# Nanobody variants against a DUF86 domain-containing protein

The target is a DUF86 domain-containing protein from Pseudomonadota.

Target sequence: MKRHARRVPERIQDVLEAIGNIAADTQGMTEGEFLADGKTQRAVIESLIVMGEAANRIMRMDPGLEQTAPALWQHFRDAYDMRIILTHEYFRVDAALVWATVQHDLPAFKSELLRS

Starting nanobody, numbered sequentially like the target: QVQLVETGGGLVQPGGSLRLSCTASGFTVGSYAMNWVRQAPGKGLEWLSGIRSRGDPTSYADSVKGRFTISRDNAKNTLYLQMNSLQPDDTAVYFCARGRYNFPVSSVDLLDYWGQGTQVTVSS

The two are predicted to dock like this:
């Protein structure tokens, strides 16, 4: 019996769950409210870090996705880059950048994940 | 061979405006986070603004927020900085630089390719 044969669906579920948590945490907020809300910022940042780690593992497990689903692959790359920045350069990340990522990138990312 | 070339610098009176351009070769500017940085006489490097590969979001240092606007024309492979309400302490050499990551961050240590710079002087 083979172990580690395929973990990609579980990591995709981790990404979708993180997107859902961010949507719930920011529901009904304006940008101004988010920029003033350090607690929500920290919660969203944690979910982005989880998302980026899951994205990295997906890319390692199924590198062929770069060729077969390049738009989705770019979303994984962006999620991983964000995790790196948030874990190593946290104090240099503008909260407005976090907000824009949440509002503009994540709906498209979710759509690409569900399409596959 | 990545190259970045800034143009549009010059002498301007206080309150004036300038638009800087940065033309890239050896890579597609729309594929990377791009940044503007300046160095005032006798000072260190100051990160000013960044734009991610998709154009949005943009990011600004507090010192220039509201006065400077970063933008990009992918068809011309060119990055821009519109500078309004210039003051004497904006006098500096201005550089464009390519980011290591696909998001702009306010650290000059994360910029892997730099232009040669263009001088902006704000003086009576």
């Amino acid at each position: 019996m083979k172990r580690h044969a395929r973990r990609v669906p579980e990591r995709i579920q981790d990404v979708l769950e993180a997107i859902g948590n961010i949507a719930a945490d920011t529901q009904g907020m304006t940008e101004g409210e988010f920029l003033a809300d350090g607690k929500t910022q920290r919660a969203v940042i944690e979910s982005l870090i989880v998302m980026g780690e899951a994205a990295n593992r997906i890319m390692r497990m199924d590198p062929g996705l770069e060729q077969t689903a390049p738009a989705l692959w770019q979303h994984f790359r962006d999620a991983y880059d964000m995790r790196i920045i948030l874990t190593h350069e946290y104090f240099r990340v503008d909260a407005a950048l976090v907000w824009a990522t949440v509002q503009h990138d994540l709906p498209a990312f979710k759509s690409e994940l569900l399409r596959s | 061979q990545v190259q970045l070339v800034e143009t549009g610098g010059g002498l301007v009176q206080p309150g004036g405006s300038l638009r800087l351009s940065c033309t890239a070769s050896g890579f597609t500017v729309g594929s990377y986070a791009m940044n503007w940085v300046r160095q005032a006489p006798g000072k260190g490097l100051e990160w000013l603004s960044g734009i991610r590969s998709r154009g949005d979001p943009t990011s600004y240092a507090d010192s220039v927020k509201g006065r400077f606007t970063i933008s990009r024309d992918n068809a011309k492979n060119t990055l821009y900085l519109q500078m309004n309400s210039l003051q004497p302490d904006d006098t500096a050499v201005y550089f464009c630089a390519r980011g290591r990551y696909n998001f702009p961050v306010s650290s000059v240590d994360l910029l892997d390719y730099w232009g040669q710079g263009t001088q902006v002087t704000v003086s009576s």

All structures and outcomes here are computed predictions, and none has been measured.

## N102Y/F103N

Versus the starting design, which is the first template, the N102Y/F103N mutant is predicted to be the weaker binder. In the template's CDR3, Asn102 hydrogen-bonds to target Asp78 and Asp81, while Phe103 lies against both and against the hydrophobic target residues Met82, Ile85 and Leu97. The mutant has no reliable pose. A small polar side chain at 103 probably covers this patch poorly, though either edit could be responsible.

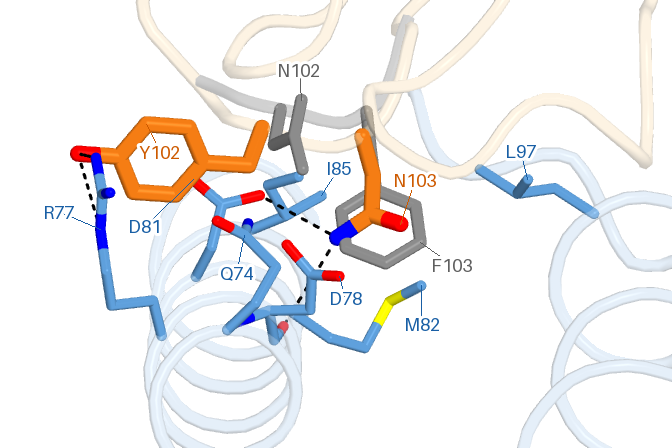
N102Y/F103N near target Asp78, Asp81, Met82 and Ile85, with old side chains gray, new ones orange and target residues blue. Throughout, dashed lines are the polar contacts of just the one model drawn; the text follows the consensus of the predictions, so the two can differ.

## Y32H/F103Y

The Y32H/F103Y mutant is expected to associate more readily than the template, and replaces it. Binder Tyr103 keeps an aromatic ring on the same patch, though without reaching target Leu97, and binder Asn102 engages target Asp81 more fully. In CDR1, neither Tyr32 nor His32 makes a lasting contact. The two edits' contributions cannot be separated.

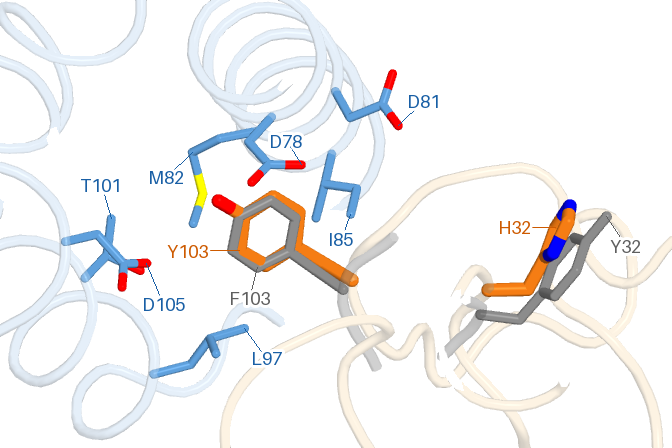
Y32H/F103Y, with target Asp78, Asp81, Met82, Ile85 and Leu97.

## R100A/Y103F

For predicted binding, R100A/Y103F is harmful, and the template stays. The mutant cannot be placed with confidence. Binder Arg100 has no persistent target partner, and Phe103 fits the starting design, so the contacts leave the decline unexplained.

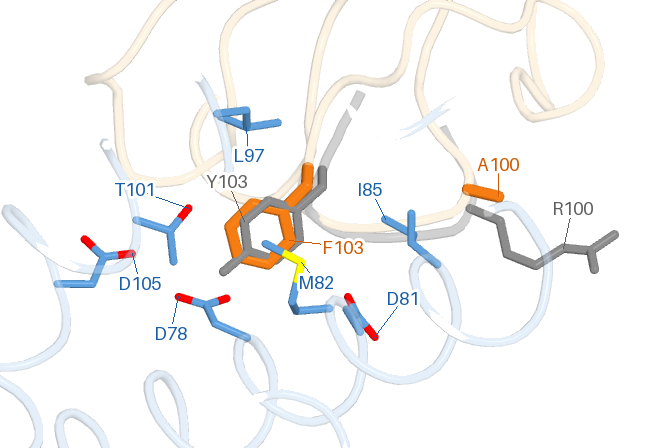
R100A/Y103F, with target Asp78, Met82, Ile85 and Leu97.

## N102Y/Y103W

Basically, N102Y/Y103W pushes modelled binding far downward, and both edits are dropped. In the template, Asn102 and Tyr103 sit against the target helix bearing Asp78 and Asp81. The mutant finds no dependable pose, perhaps because the larger rings crowd that helix and the asparagine's hydrogen bonds are forfeited.

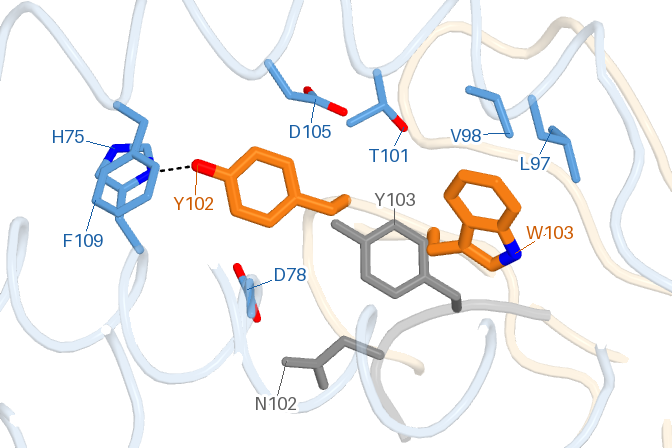
N102Y/Y103W, with target Asp78, Leu97, Thr101 and Asp105.

## S59E/V105L

Versus the template, S59E/V105L is predicted to be the stronger binder, and both edits carry forward. In CDR2, Glu59 gives up the serine's hydrogen bond to target Asp94. In CDR3, Leu105 keeps the valine's contact with target Ile85 but not Glu89.

The nanobody also shifts. Its Ser31 and Ser53 gain hydrogen bonds to target Gln74 and Asp78, respectively, while its Arg52 and Arg54 lose their salt bridges to Asp78. The benefit may come from this repositioning.

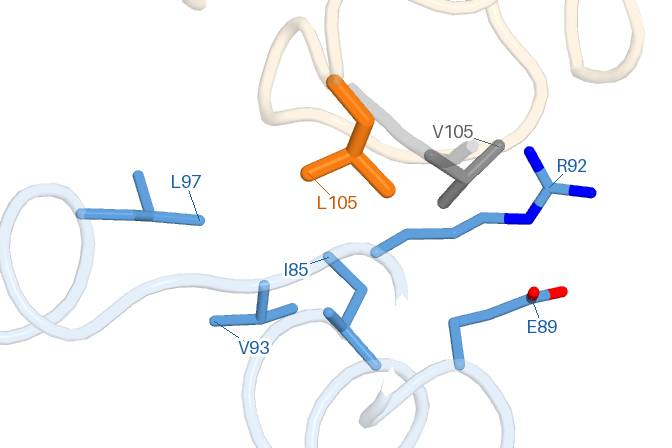
V105L, with target Ile85, Glu89, Arg92 and Leu97.

## R100S/D109N

The R100S/D109N mutant is expected to associate far less readily than the template, and is set aside. Binder Arg100 and Asp109 only graze target Glu89 and Arg92, respectively, yet no trustworthy pose remains without them. Their charges may complement the target at a distance or help shape CDR3.

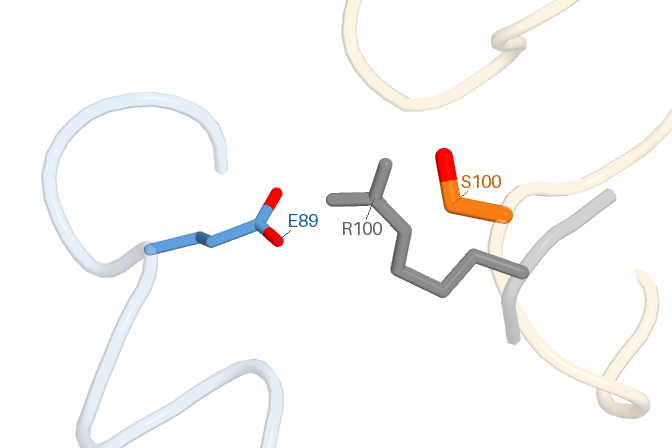
R100S beside target Glu89.

## H32E/R54V

For computed binding, H32E/R54V is very harmful, so neither edit is kept. Binder Glu32 forms a salt bridge with target Arg77, which the histidine merely brushes. Binder Val54, however, hardly reaches the target, whereas Arg54 hydrogen-bonds to and rests on target His75 and pairs with Asp105. Losing that long, positive side chain plausibly outweighs the new bridge.

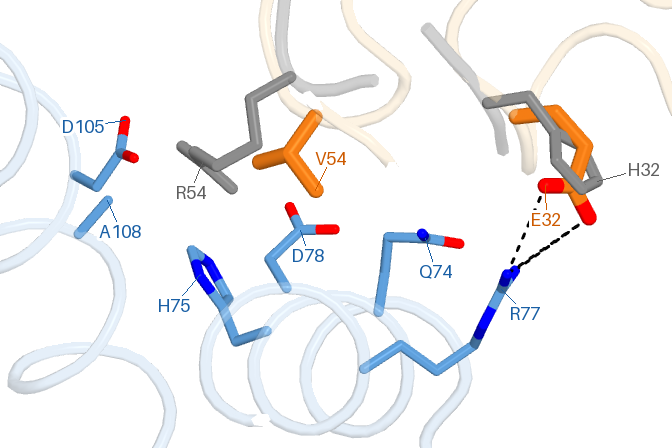
H32E/R54V, with target His75, Arg77, Asp78 and Asp105.

## L105V

In this template, L105V pushes predicted binding sharply downward, and leucine stays. Binder Leu105 rests on target Ile85, while the valine mutant has no well-defined pose. The shorter side chain may not support the shifted arrangement, although it fits earlier templates.

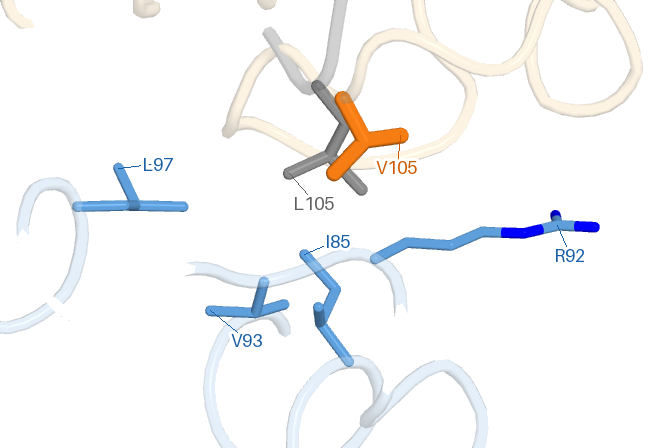
L105V, with target Ile85, Arg92, Val93 and Leu97.

## L105P/L110F

Versus the template, L105P/L110F is predicted to be much the weaker binder, and is discarded. Binder Leu105 and Leu110 lean on target Ile85 and Arg92, respectively, and the mutant's placement is uncertain. Proline may distort the loop's backbone, or phenylalanine may be too bulky.

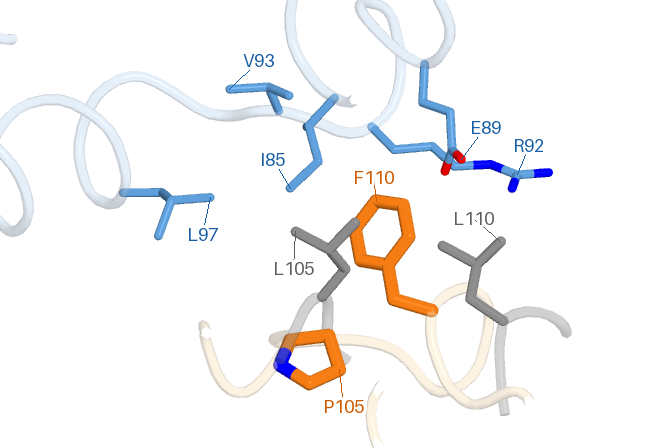
L105P/L110F, with target Ile85, Glu89 and Arg92.

## Y101W/N102D

The Y101W/N102D mutant is expected to associate far less readily, leaving the template unchanged. Binder Tyr101 spans target Asp81, Ile84 and Ile85 and hydrogen-bonds to Glu89. The mutant has no settled pose. Tryptophan lacks the tyrosine's hydroxyl, and binder Asp102 would put a negative charge in place of a hydrogen-bond donor beside target Asp78 and Asp81.

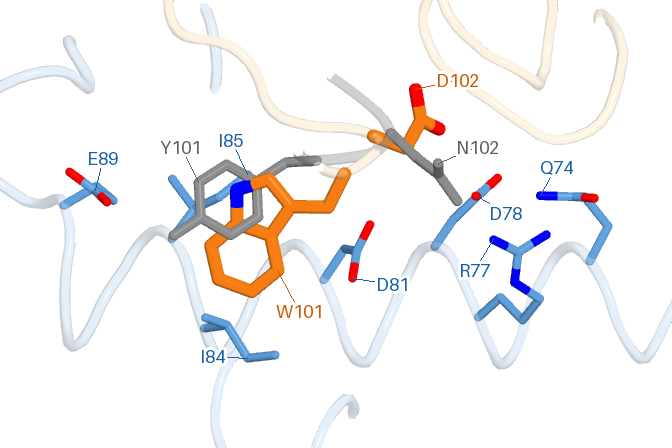
Y101W/N102D laid onto the template's pose, with target Asp78, Asp81, Ile85 and Glu89.

## R54F

For modelled binding, R54F is strongly harmful, and arginine is retained. Binder Phe54 touches target Gln74 but loses the arginine's links to His75 and Asp105. Binder Ser31 and Ser53 also lose their hydrogen bonds, although Arg52 regains its bridge to target Asp78. This single edit suggests that a nonpolar ring cannot replace a positive charge near these aspartates.

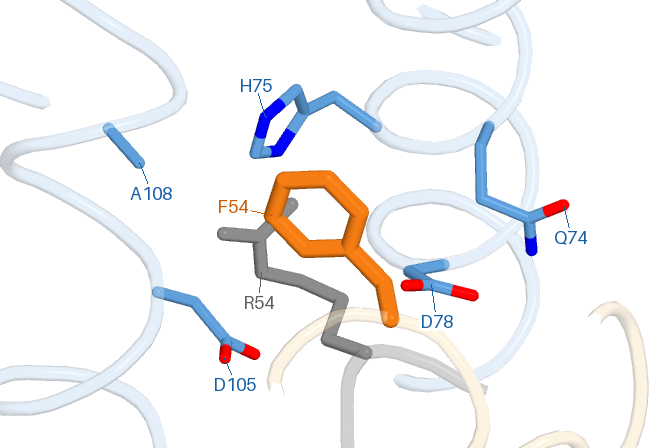
R54F, with target Gln74, His75, Asp78 and Asp105.

## L110D

In short, L110D drives predicted binding far downward and is not kept. Binder Asp110 turns the leucine's packing against target Arg92 into a salt bridge, but also sits close to target Glu89. Repulsion and lost nonpolar contact probably cost more than the ion pair returns. Binder Ser31 also lets go of target Gln74.

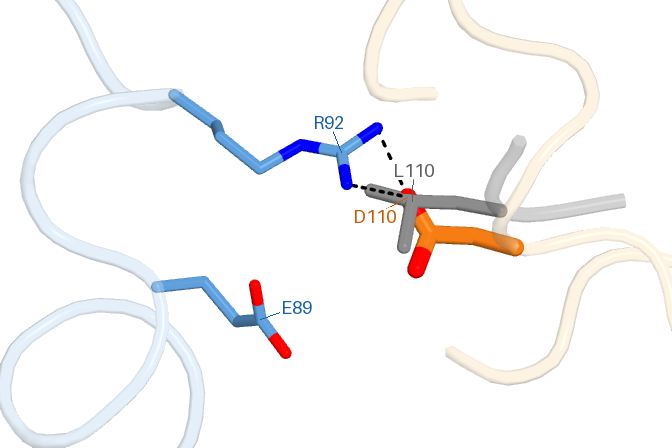
L110D, with target Glu89 and Arg92.

## Y101L/N102D

Versus the template, Y101L/N102D is predicted to be a far weaker binder, and is rejected. No convincing pose emerges. Leucine cannot reproduce the hydrogen bond from binder Tyr101 to target Glu89, and binder Asp102 would again face target Asp78 and Asp81. Both N102D mutants also lose Tyr101, so charge repulsion remains only one possible cause.

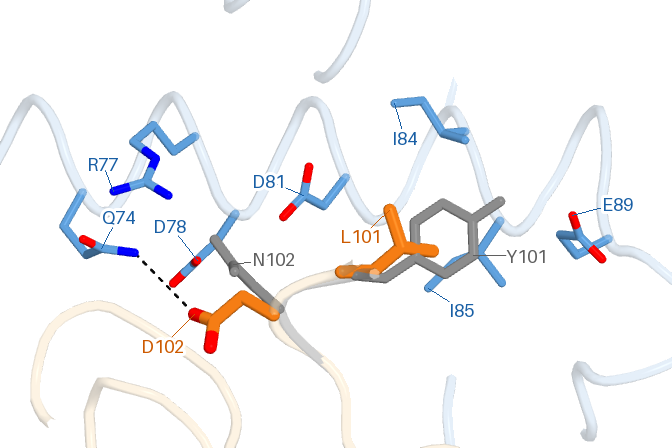
Y101L/N102D, with target Asp78, Asp81, Ile85 and Glu89.

## P57I/Y103F

The P57I/Y103F mutant is expected to associate more readily, and becomes the template. In CDR2, Ile57 keeps the proline's contact with target His104 and adds Ala100. Binder Phe103 surrenders the tyrosine's hydrogen bond to the backbone of target Asp78, but gains target Leu97 and Thr101. Broader nonpolar packing seems to compensate, even though binder Ser31 and Ser53 lose hydrogen bonds and binder Asp56 nears target Asp105.

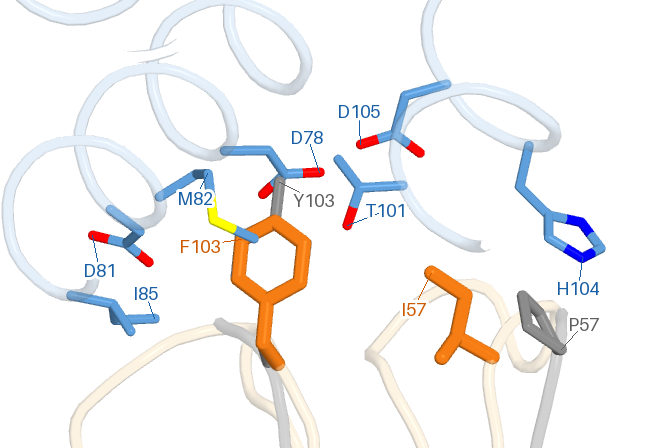
P57I/Y103F, with target Asp78, Met82, Thr101 and His104.

## L105V alongside Ile57 and Phe103

For predicted binding, L105V is now beneficial, and it carries forward. Binder Val105 keeps the contact with target Ile85 and adds Arg92. Binder Glu59 reaches target Leu97, and binder Tyr101 trades packing on target Asp81 and Ile84 for a hydrogen bond to Glu89. The same edit is very damaging before P57I/Y103F, which suggests that those edits alter how CDR3 is seated.

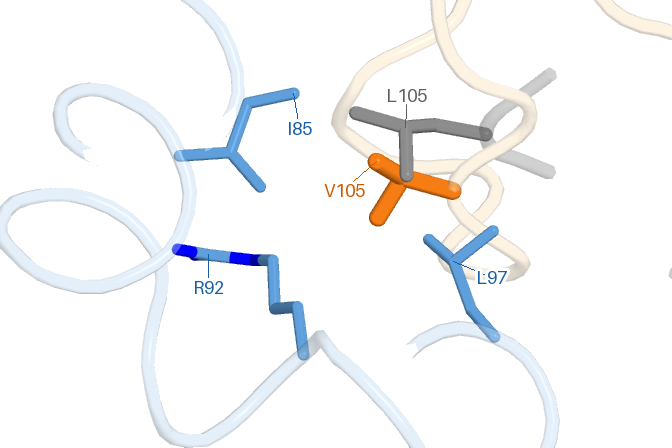
L105V, with target Ile85, Arg92 and Leu97.

## Y101V/P104L

Basically, Y101V/P104L pushes computed binding steeply downward, and the template stands. Binder Tyr101 contacts target Ile85 and Glu89, and binder Pro104 rests on target Leu97, whereas the mutant cannot be reliably positioned. Valine lacks the tyrosine's reach and hydroxyl, and removing proline may loosen the loop.

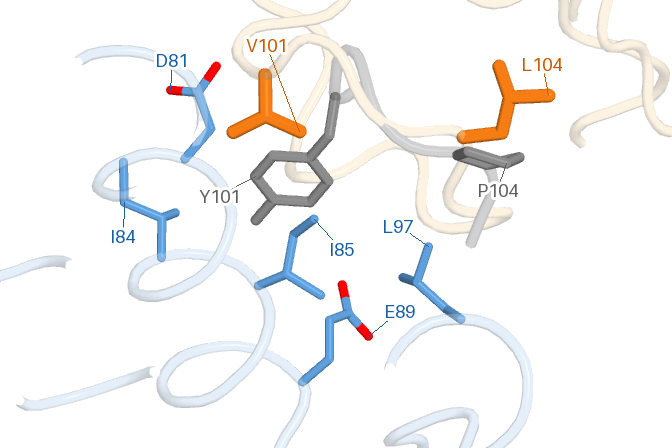
Y101V/P104L, with target Ile85, Glu89 and Leu97.

## The resulting design

The best design carries Y32H/P57I/S59E and is predicted to bind far better than the start. Binder positions 103 and 105 have returned to their starting residues.

Final sequence: QVQLVETGGGLVQPGGSLRLSCTASGFTVGSHAMNWVRQAPGKGLEWLSGIRSRGDITEYADSVKGRFTISRDNAKNTLYLQMNSLQPDDTAVYFCARGRYNFPVSSVDLLDYWGQGTQVTVSS

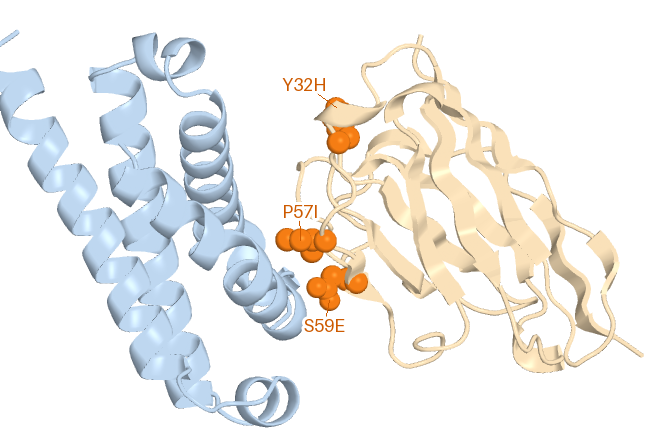
The whole final complex, with the target pale blue, the binder pale orange and the Y32H/P57I/S59E side chains as orange spheres.

## What the target wants from a binder

The predictions favor a CDR3 that covers the target's hydrophobic helical patch and hydrogen-bonds to the acids around it. Binder position 103 suits phenylalanine or tyrosine against target Met82 and Ile85. Binder Tyr101 and Asn102 supply donors for target Glu89, Asp78 and Asp81. Binder Pro104 and Leu110 add nonpolar contact, as does position 105, where the choice between valine and leucine depends on the rest of the design.

In CDR2, the predictions favor arginines at 52 and 54, near target Asp78 and Asp105. They also favor binder Ile57, against target Ala100 and His104, along with binder His32 and Glu59, although each of these three arrives with a second edit.

The clearest things to avoid in the binder are a nonpolar replacement for Arg54 and an acid at 110. Paired edits also argue against replacing Arg100, Tyr101, Asn102 or Asp109. A new salt bridge is not enough to raise predicted affinity when it comes with lost contacts or a like charge nearby.